Researcher: The target is the late competence development protein ComFB from Thiomicrospira: MAFDAIQNYYEKLVFDEIVQHYWTHELSEDELEDIACIALNTMSPRYIRHHVDLCFFMSQEERNRMVDEVKIAVAFAYKKVFS

The starting design is an antibody Fv: VH: QVQLQESGPGLVKPSETLSLTCTVSGGSVSSSKHYWGWIRQPPGKGLEWIGSIRYGEKPDYNPSLKSRVTISVDTSKNQFSLKMNSMTAADTAVYYCARQLQIKGPFSFRLYLVALTYWGQGTLVTVSS VL: QSALTQPPSVSGAPGQRVAISCTGSSANIGESAYVHWYQQLPRTAPKLLIYGNKNRPSGVPDRFSGSQSGTSASLVITGLQPEDEADYFCQSWDINLNSVVFGTGTKVTVL

Predicted structure:
Amino acid sequence: MAFDAIQNYYEKLVFDEIVQHYWTHELSEDELEDIACIALNTMSPRYIRHHVDLCFFMSQEERNRMVDEVKIAVAFAYKKVFS
Amino acid sequence: QVQLQESGPGLVKPSETLSLTCTVSGGSVSSSKHYWGWIRQPPGKGLEWIGSIRYGEKPDYNPSLKSRVTISVDTSKNQFSLKMNSMTAADTAVYYCARQLQIKGPFSFRLYLVALTYWGQGTLVTVSS
Amino acid sequence: QSALTQPPSVSGAPGQRVAISCTGSSANIGESAYVHWYQQLPRTAPKLLIYGNKNRPSGVPDRFSGSQSGTSASLVITGLQPEDEADYFCQSWDINLNSVVFGTGTKVTVL
């Protein structure tokens, strides 16, 4: 399907951030999903077409800025879920 | 801290069924946060995942073993178990139980995190007549 | 049947750096999968050493580091110590098999 190739790259980065920095918090699936939804809704989506757009249209500097933005968004989302 | 201990026979005759139990302490087998897995290691060889279960759900099994494996949970004893039918000499191995963290990430990225966070000490099972 | 490929052994003197490769496919290593590493000391159970490609659990020395690029992952041990002599296994999930897959294992020898 054509739309199967369209991906919001922030979904991957949010999941990576949770794995990297929230592993020891032992989140439930519901908590993880709530955190992910809140974080994703605080950022403008960055849609890519599969691996091709990542290599061709996104510099390392842009990827680093997105990672920094995700750290802030996930920290905000975590506080909101556990407040 | 979570601790895991395998128990069961160390010797099984060819064609018979292996039955192992893992006792969990410092945690609950009925937790919705964790999966409970079985892994084996033939002497001097590598690791092979057998399968895992989250309480209330159907188990996941290694496709190569699926036809002869059953994993189940006993919440009253805080245990989970492995049954493996039709044992042969090739099934001689150290069998480990483990707590498995399993999180399905975004499907569009096909992300799936599965890690074995705590392991039991292992129990040697020898298949011999 | 499907396993991640590791060298059978690597060696180094105390204080040296050793690296262990783990090679898979797009179904089990890559941007879509996480690689974990386990240390198995002689006659003991495996212990989680690195999770999520590069993260160390509490109690794992920072001389152990992990990385992933393409369909390969790497475990690096700097400042090699005699107690690091063990077997090391990588592990991921294979989305096509719907199964955990382990690497073939690497014996680290400290000279």

How does it sit?

Modeller: The structures and binding effects here all come from computation rather than measurement. Numbering is sequential along each chain, and residues without a VH or VL label are the target's.

CDR-H3 lies along a helix bearing F15, V19 and W23, covering them with VH I103, L113 and L101. VH R99 and R54 form salt bridges with E26 and E29, while VL Y34 rests on F15 and V19 and hydrogen-bonds to D16.

Researcher: The first round makes VH K33I, L101A and F109Y. I'm worried they might wreck binding. Should I be?

Modeller: No, predicted binding stays about the same. VH I33 gives up a hydrogen bond to the E26 backbone but lies against L27 and S28. VH A101 still reaches W23, and VH Y109 trades contact with N8 and Y9 for E11 and a hydrogen bond to Q7. Gains and losses may cancel. The starting design remains the parent sequence.

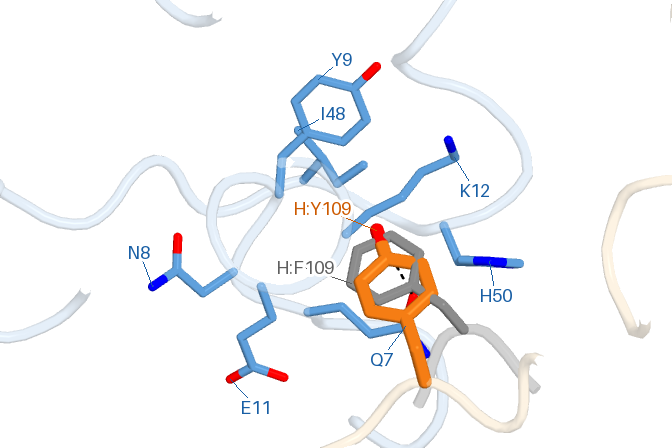
VH F109Y near target Q7, N8, Y9, E11 and K12, with the old side chain gray, the new one orange and target residues blue. The close-ups each come from a single predicted structure, whose polar contacts are dashed; some don't hold up in repeat predictions, and the text doesn't count them.

Researcher: Is it correct that VH H34D, K104W and T117I outperform the parent sequence?

Modeller: No, they are predicted to underperform and are dropped. VH I117 meets W23 more fully, and VH W104 only grazes F15, as lysine did. In CDR-H1, VH D34 loses histidine's hydrogen bond to E26, plausibly because the two acids repel.

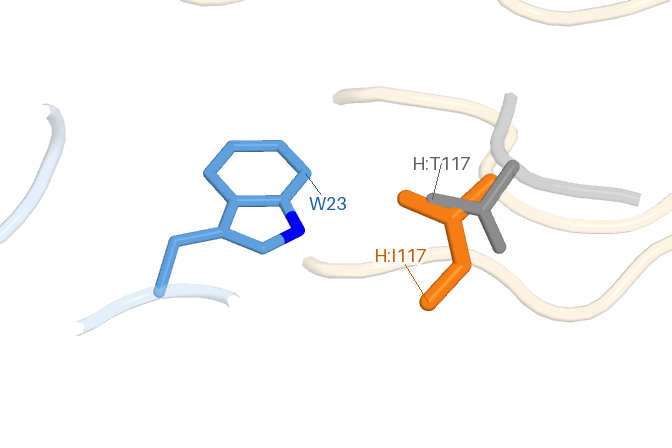
VH T117I beside target W23.

Researcher: Would you expect VH L101T and L113S, with VL Y51W and K54E, to destabilise the complex?

Modeller: Yes, the modelled complex is less stable, so the parent sequence stays. The framework tryptophan at VL 51 adds V19 and Q20 to its W23 contact, and VL E54 hardly reaches Q20. VH T101 and S113 keep their neighbours, but small polar groups probably cover that hydrophobic surface less well than leucines.

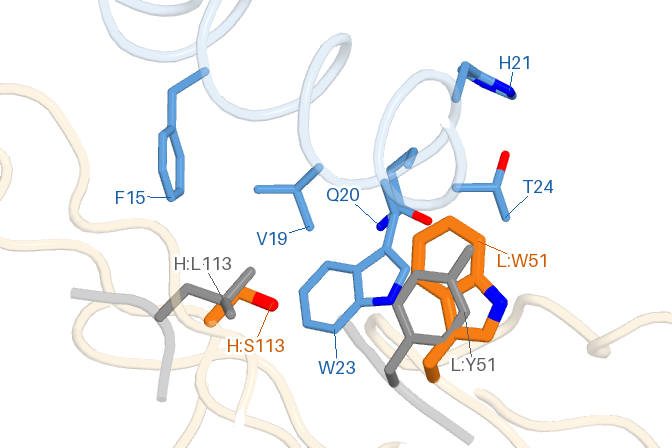
VL Y51W and VH L113S around target V19, Q20 and W23.

Researcher: Should I worry about VH R99H and L101N?

Modeller: Yes, binding is predicted to worsen, and neither is kept. Histidine at VH 99, shorter and mostly uncharged, loses the E26 salt bridge. VH N101 still touches W23, but offers the ring a polar amide. Either could contribute.

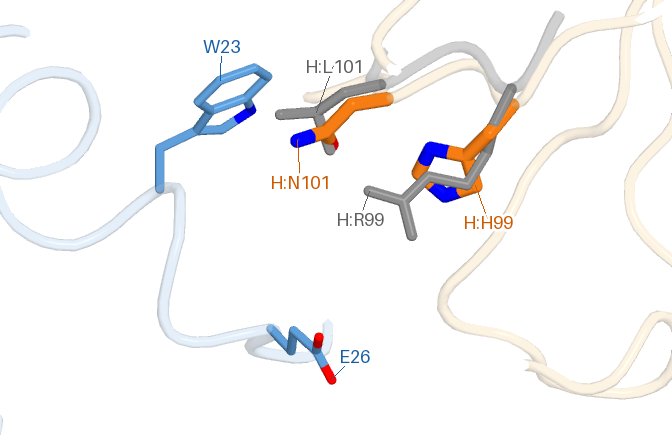
VH L101N and R99H near target W23 and E26.

Researcher: Does VH R54Q with VL Y34M beat the parent sequence?

Modeller: No, the prediction is worse, so both are discarded. Glutamine in CDR-H2 loses the salt bridge to E29. Methionine in CDR-L1 still covers F15 and V19 but has no hydroxyl for D16. Losing these two polar links is the likely cost.

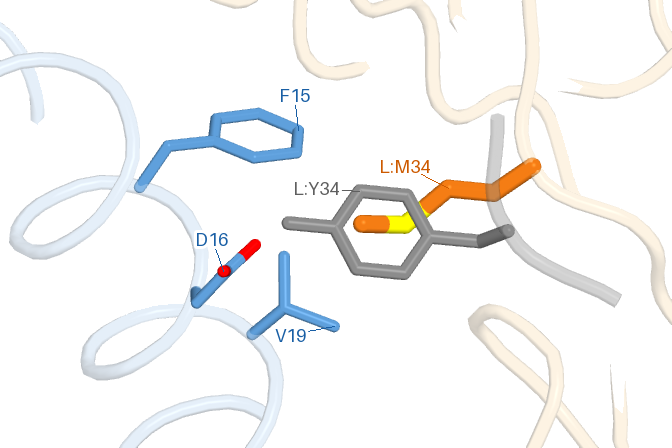
VL Y34M beside target F15, D16 and V19.

Researcher: Would VH K104T and S108D, with VL Y51A and N55S, destabilise the complex?

Modeller: No, computed stability is about level, and the parent sequence stands. VH 104 remains marginal, and VH D108 loses the hydrogen bond to E11 while keeping its backbone bond to Q7. VL A51 still touches W23, and VL S55 goes from resting on Q20 to hydrogen-bonding with its backbone and with W23. VL L48 and P57 also close on W23, perhaps compensating as VH L113 leaves it.

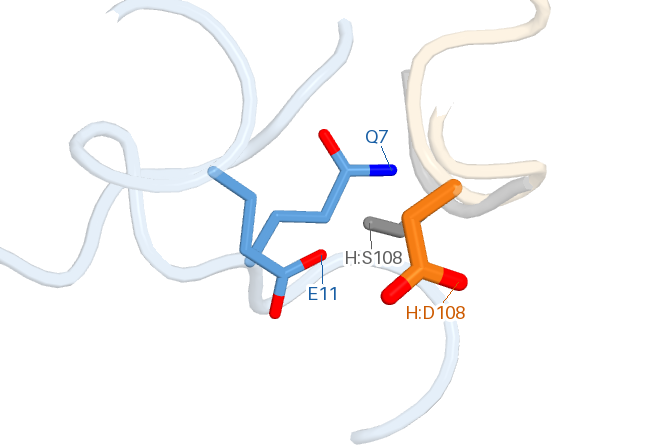
VH S108D near target Q7 and E11.

Researcher: Might VH I103L and F107L wreck binding?

Modeller: No, they are predicted to enhance it, and both enter the parent sequence. VH 103 contacts F15 and L32 before and after, VH 107 has no lasting contact either way, and VH F109 picks up I48. Leucine's branching may fit better between F15 and L32, but the contacts don't settle it.

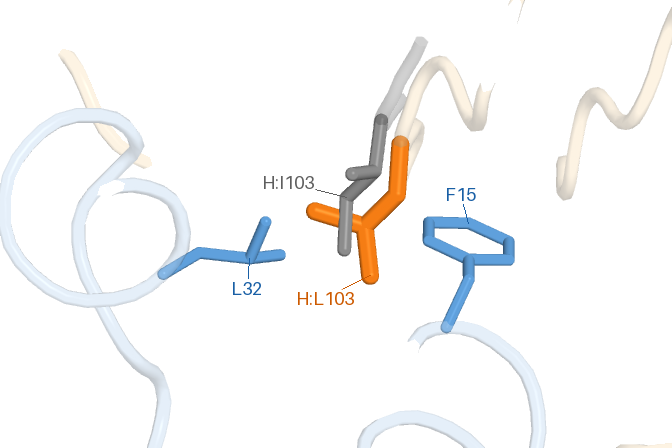
VH I103L with target F15 and L32.

Researcher: Is it correct that VH R54Y and G105I, with VL Y34F and Y51A, bind better?

Modeller: No, they are predicted to bind far worse and are set aside. VH I105 gains F15 and L32, but VH P106 comes off E11 and F15, and VH L111 off K12. VL A51 retains W23. The E29 salt bridge disappears, as does the D16 hydrogen bond, although VL F34 keeps its ring in place. Those polar losses echo round five and probably matter.

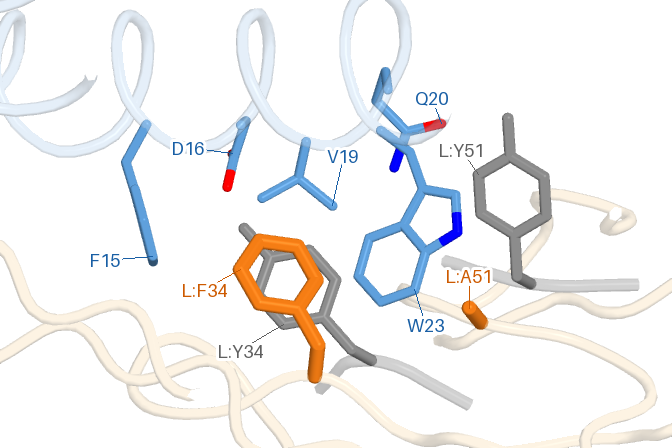
VL Y34F and Y51A along target F15, D16, V19, Q20 and W23.

Researcher: Would you expect VH H34F, K58S and L101R to destabilise the complex?

Modeller: No, it is predicted to be stabilised, and all three are carried forward. VH R101 keeps leucine's contact with W23, extends to E26 and hydrogen-bonds to the L27 backbone. Arginine seems suited to this spot, with a hydrocarbon stem for the ring and a positive tip for the acidic loop. VH F34 lies against E26 instead of hydrogen-bonding, and VH 58 stays off the interface. Their separate shares are unknown.

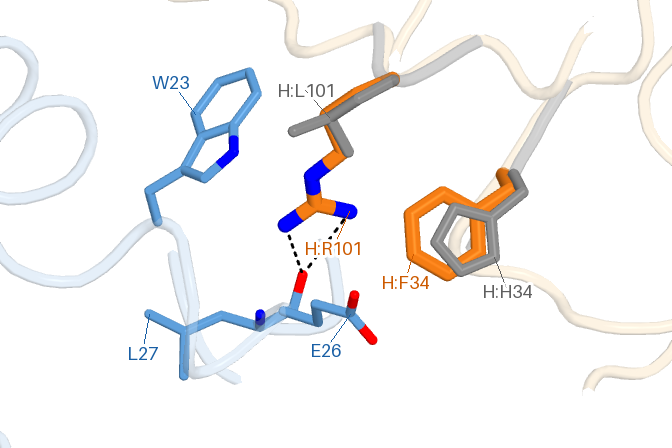
VH L101R and H34F near target W23, E26 and L27.

Researcher: Should VH R101T with VL Y34D worry me?

Modeller: Yes, predicted binding falls sharply, so neither stays. Threonine touches W23 but no longer reaches E26 or L27. VL D34 loses both F15 and D16, whose charge probably repels it, and VH L103 slips off L32.

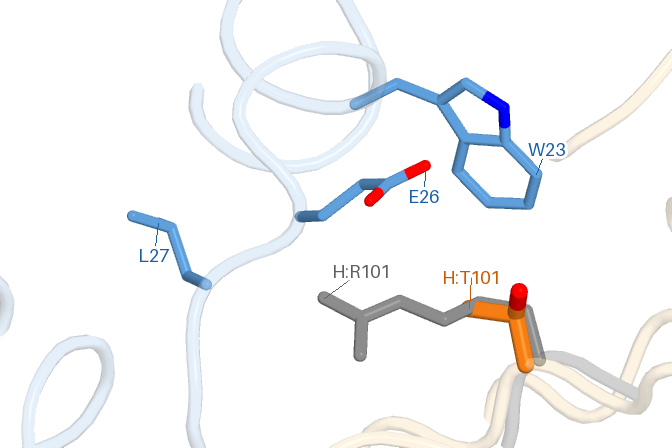
VH R101T near target W23, E26 and L27.

Researcher: Do VH A115I and VL N55L outperform the parent sequence?

Modeller: No, they underperform in the prediction and are dropped. VH I115 stays on W23, while VL 55 switches from Q20 to V19. Further away, VH F34, R99 and R101 all lose E26, salt bridge included. Extra bulk near the helix may shift the antibody off that loop.

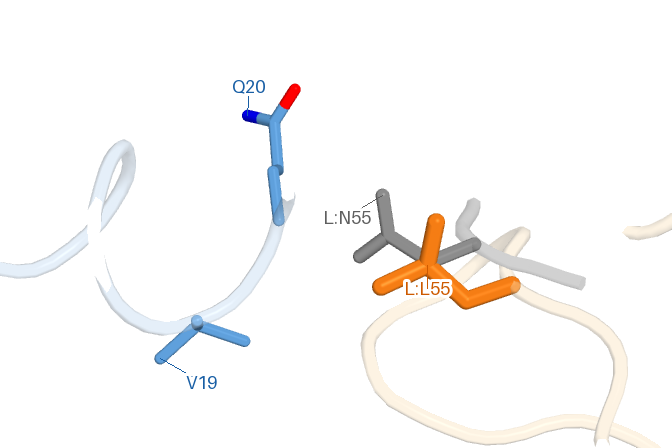
VL N55L beside target V19 and Q20.

Researcher: Would VH D60N, G105L, F109K and L111F destabilise the complex?

Modeller: No, the modelled complex is more stable, and this becomes the parent sequence. VH L105 settles on E11 and F15, where glycine scarcely touched F15. VH F111 keeps K12 and F15 with a larger, aromatic surface, and VH L107 gains E11. Better cover around F15 may outweigh VH K109 abandoning the stretch from Q7 to K12 and VH S108 releasing Q7. VH 60 makes no contact before or after.

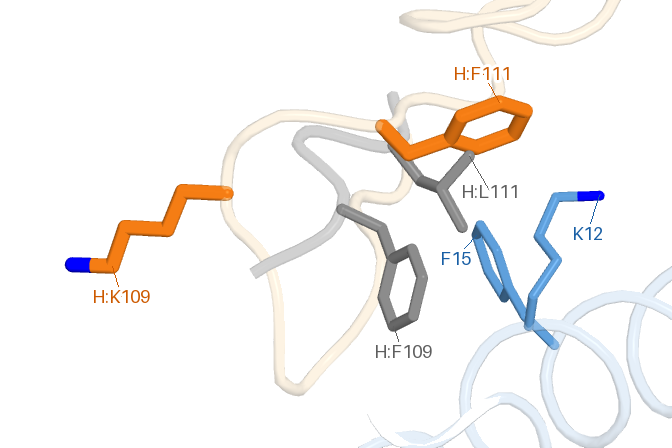
VH F109K and L111F with target K12 and F15, the old binder laid onto the new pose.

Researcher: I'm worried about VH R54S, R101V and R110N with VL Y34M. Should I be?

Modeller: Yes, binding is predicted to be much weaker, and none is kept. VH S54 loses E29, VH V101 holds only W23, and VL M34 holds only F15. VH 110 loses a faint touch on H50, and VH Y112 replaces VH F111 on K12 and F15. Removing the links to D16, L27 and E29 together probably explains much of the drop.

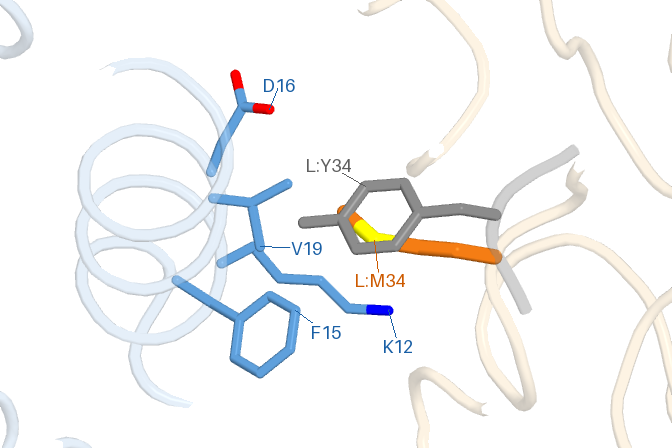
VL Y34M near target K12, F15, D16 and V19.

Researcher: Is it correct that VH R110F, L113R and T117N, with VL Y34R, improve on the parent sequence?

Modeller: No, they are predicted to do far worse and are discarded. No reliable binding pose emerges, so new contacts can't be described. Previously, VH R110 brushed H50, VH T117 touched W23, and VH L113 and VL Y34 shared F15 and V19. Putting two charges on that hydrophobic patch is a plausible cause.

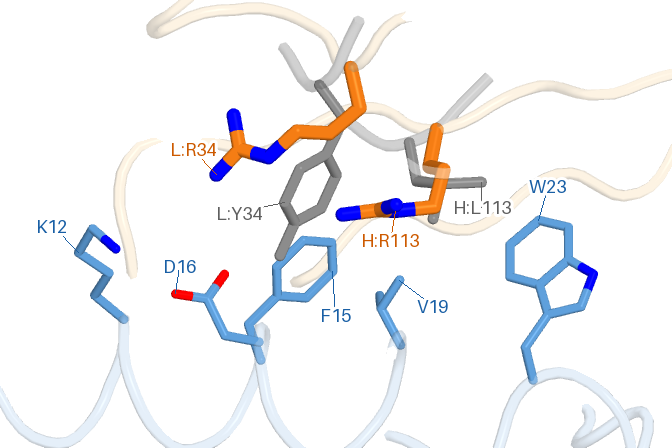
VH L113R and VL Y34R with target K12, F15, D16, V19 and W23.

Researcher: Would you expect VH F34L, L103K and L113V, with VL Y34N, to destabilise the complex?

Modeller: Yes, severely in the prediction, so the parent sequence stays. The pose is again too uncertain to read. Lysine replaces a leucine that lay against F15, E29 and L32, while the other substitutions shrink side chains that covered E26, F15, V19 and W23. Added charge and lost cover could both contribute.

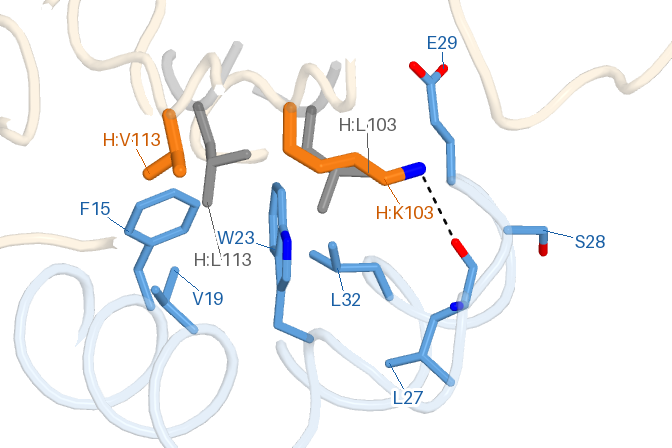
VH L103K and L113V with target F15, V19, W23, E29 and L32.

Researcher: Might VH R101L and R110Q wreck binding?

Modeller: Yes, predicted binding is far worse, and both are dropped. VH L101 keeps W23 but loses E26 and the L27 hydrogen bond, and new contacts from VH K33 and L105 don't compensate. VH Q110 loses only a glancing contact with H50, which points toward VH 101, although removing either positive charge could matter on this acidic target.

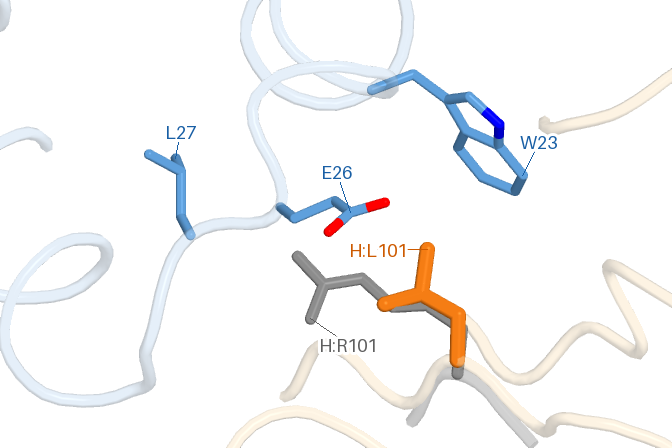
VH R101L near target W23, E26 and L27.

Researcher: Which design comes out best?

Modeller: The one from round twelve, predicted to bind far better than the start, with a confidently modelled interface. It carries VH H34F, K58S, D60N, L101R, I103L, G105L, F107L, F109K and L111F: VH: QVQLQESGPGLVKPSETLSLTCTVSGGSVSSSKFYWGWIRQPPGKGLEWIGSIRYGESPNYNPSLKSRVTISVDTSKNQFSLKMNSMTAADTAVYYCARQRQLKLPLSKRFYLVALTYWGQGTLVTVSS VL: QSALTQPPSVSGAPGQRVAISCTGSSANIGESAYVHWYQQLPRTAPKLLIYGNKNRPSGVPDRFSGSQSGTSASLVITGLQPEDEADYFCQSWDINLNSVVFGTGTKVTVL

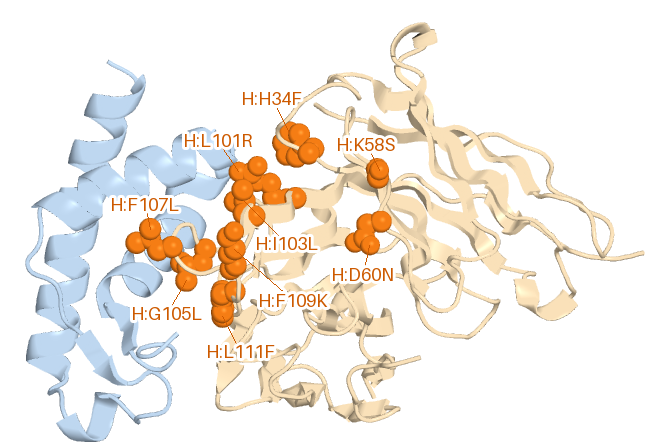
The whole final complex, with the target pale blue, the binder pale orange and side chains that differ from the start as orange spheres.

Researcher: What does this target want from a binder?

Modeller: The predictions favor hydrophobic cover over F15, V19, W23 and L32, supplied by leucines at VH 103, 105 and 113 and phenylalanine at VH 111. Beside that patch they favor arginines: VH 99 for E26, VH 54 for E29, and VH 101 spanning W23 to the L27 backbone. Tyrosine suits VL 34, apparently because it both covers the helix and hydrogen-bonds to D16, and every variant replacing it fares worse. VH 109 and VL 51 look more tolerant.

They disfavor losing those three arginines, placing acids against D16 or E26, putting charged or small polar groups at VH 103 or 113, and adding bulk at VH 115 and VL 55 together. Since the substitutions always come in groups, each preference at a single position remains an inference.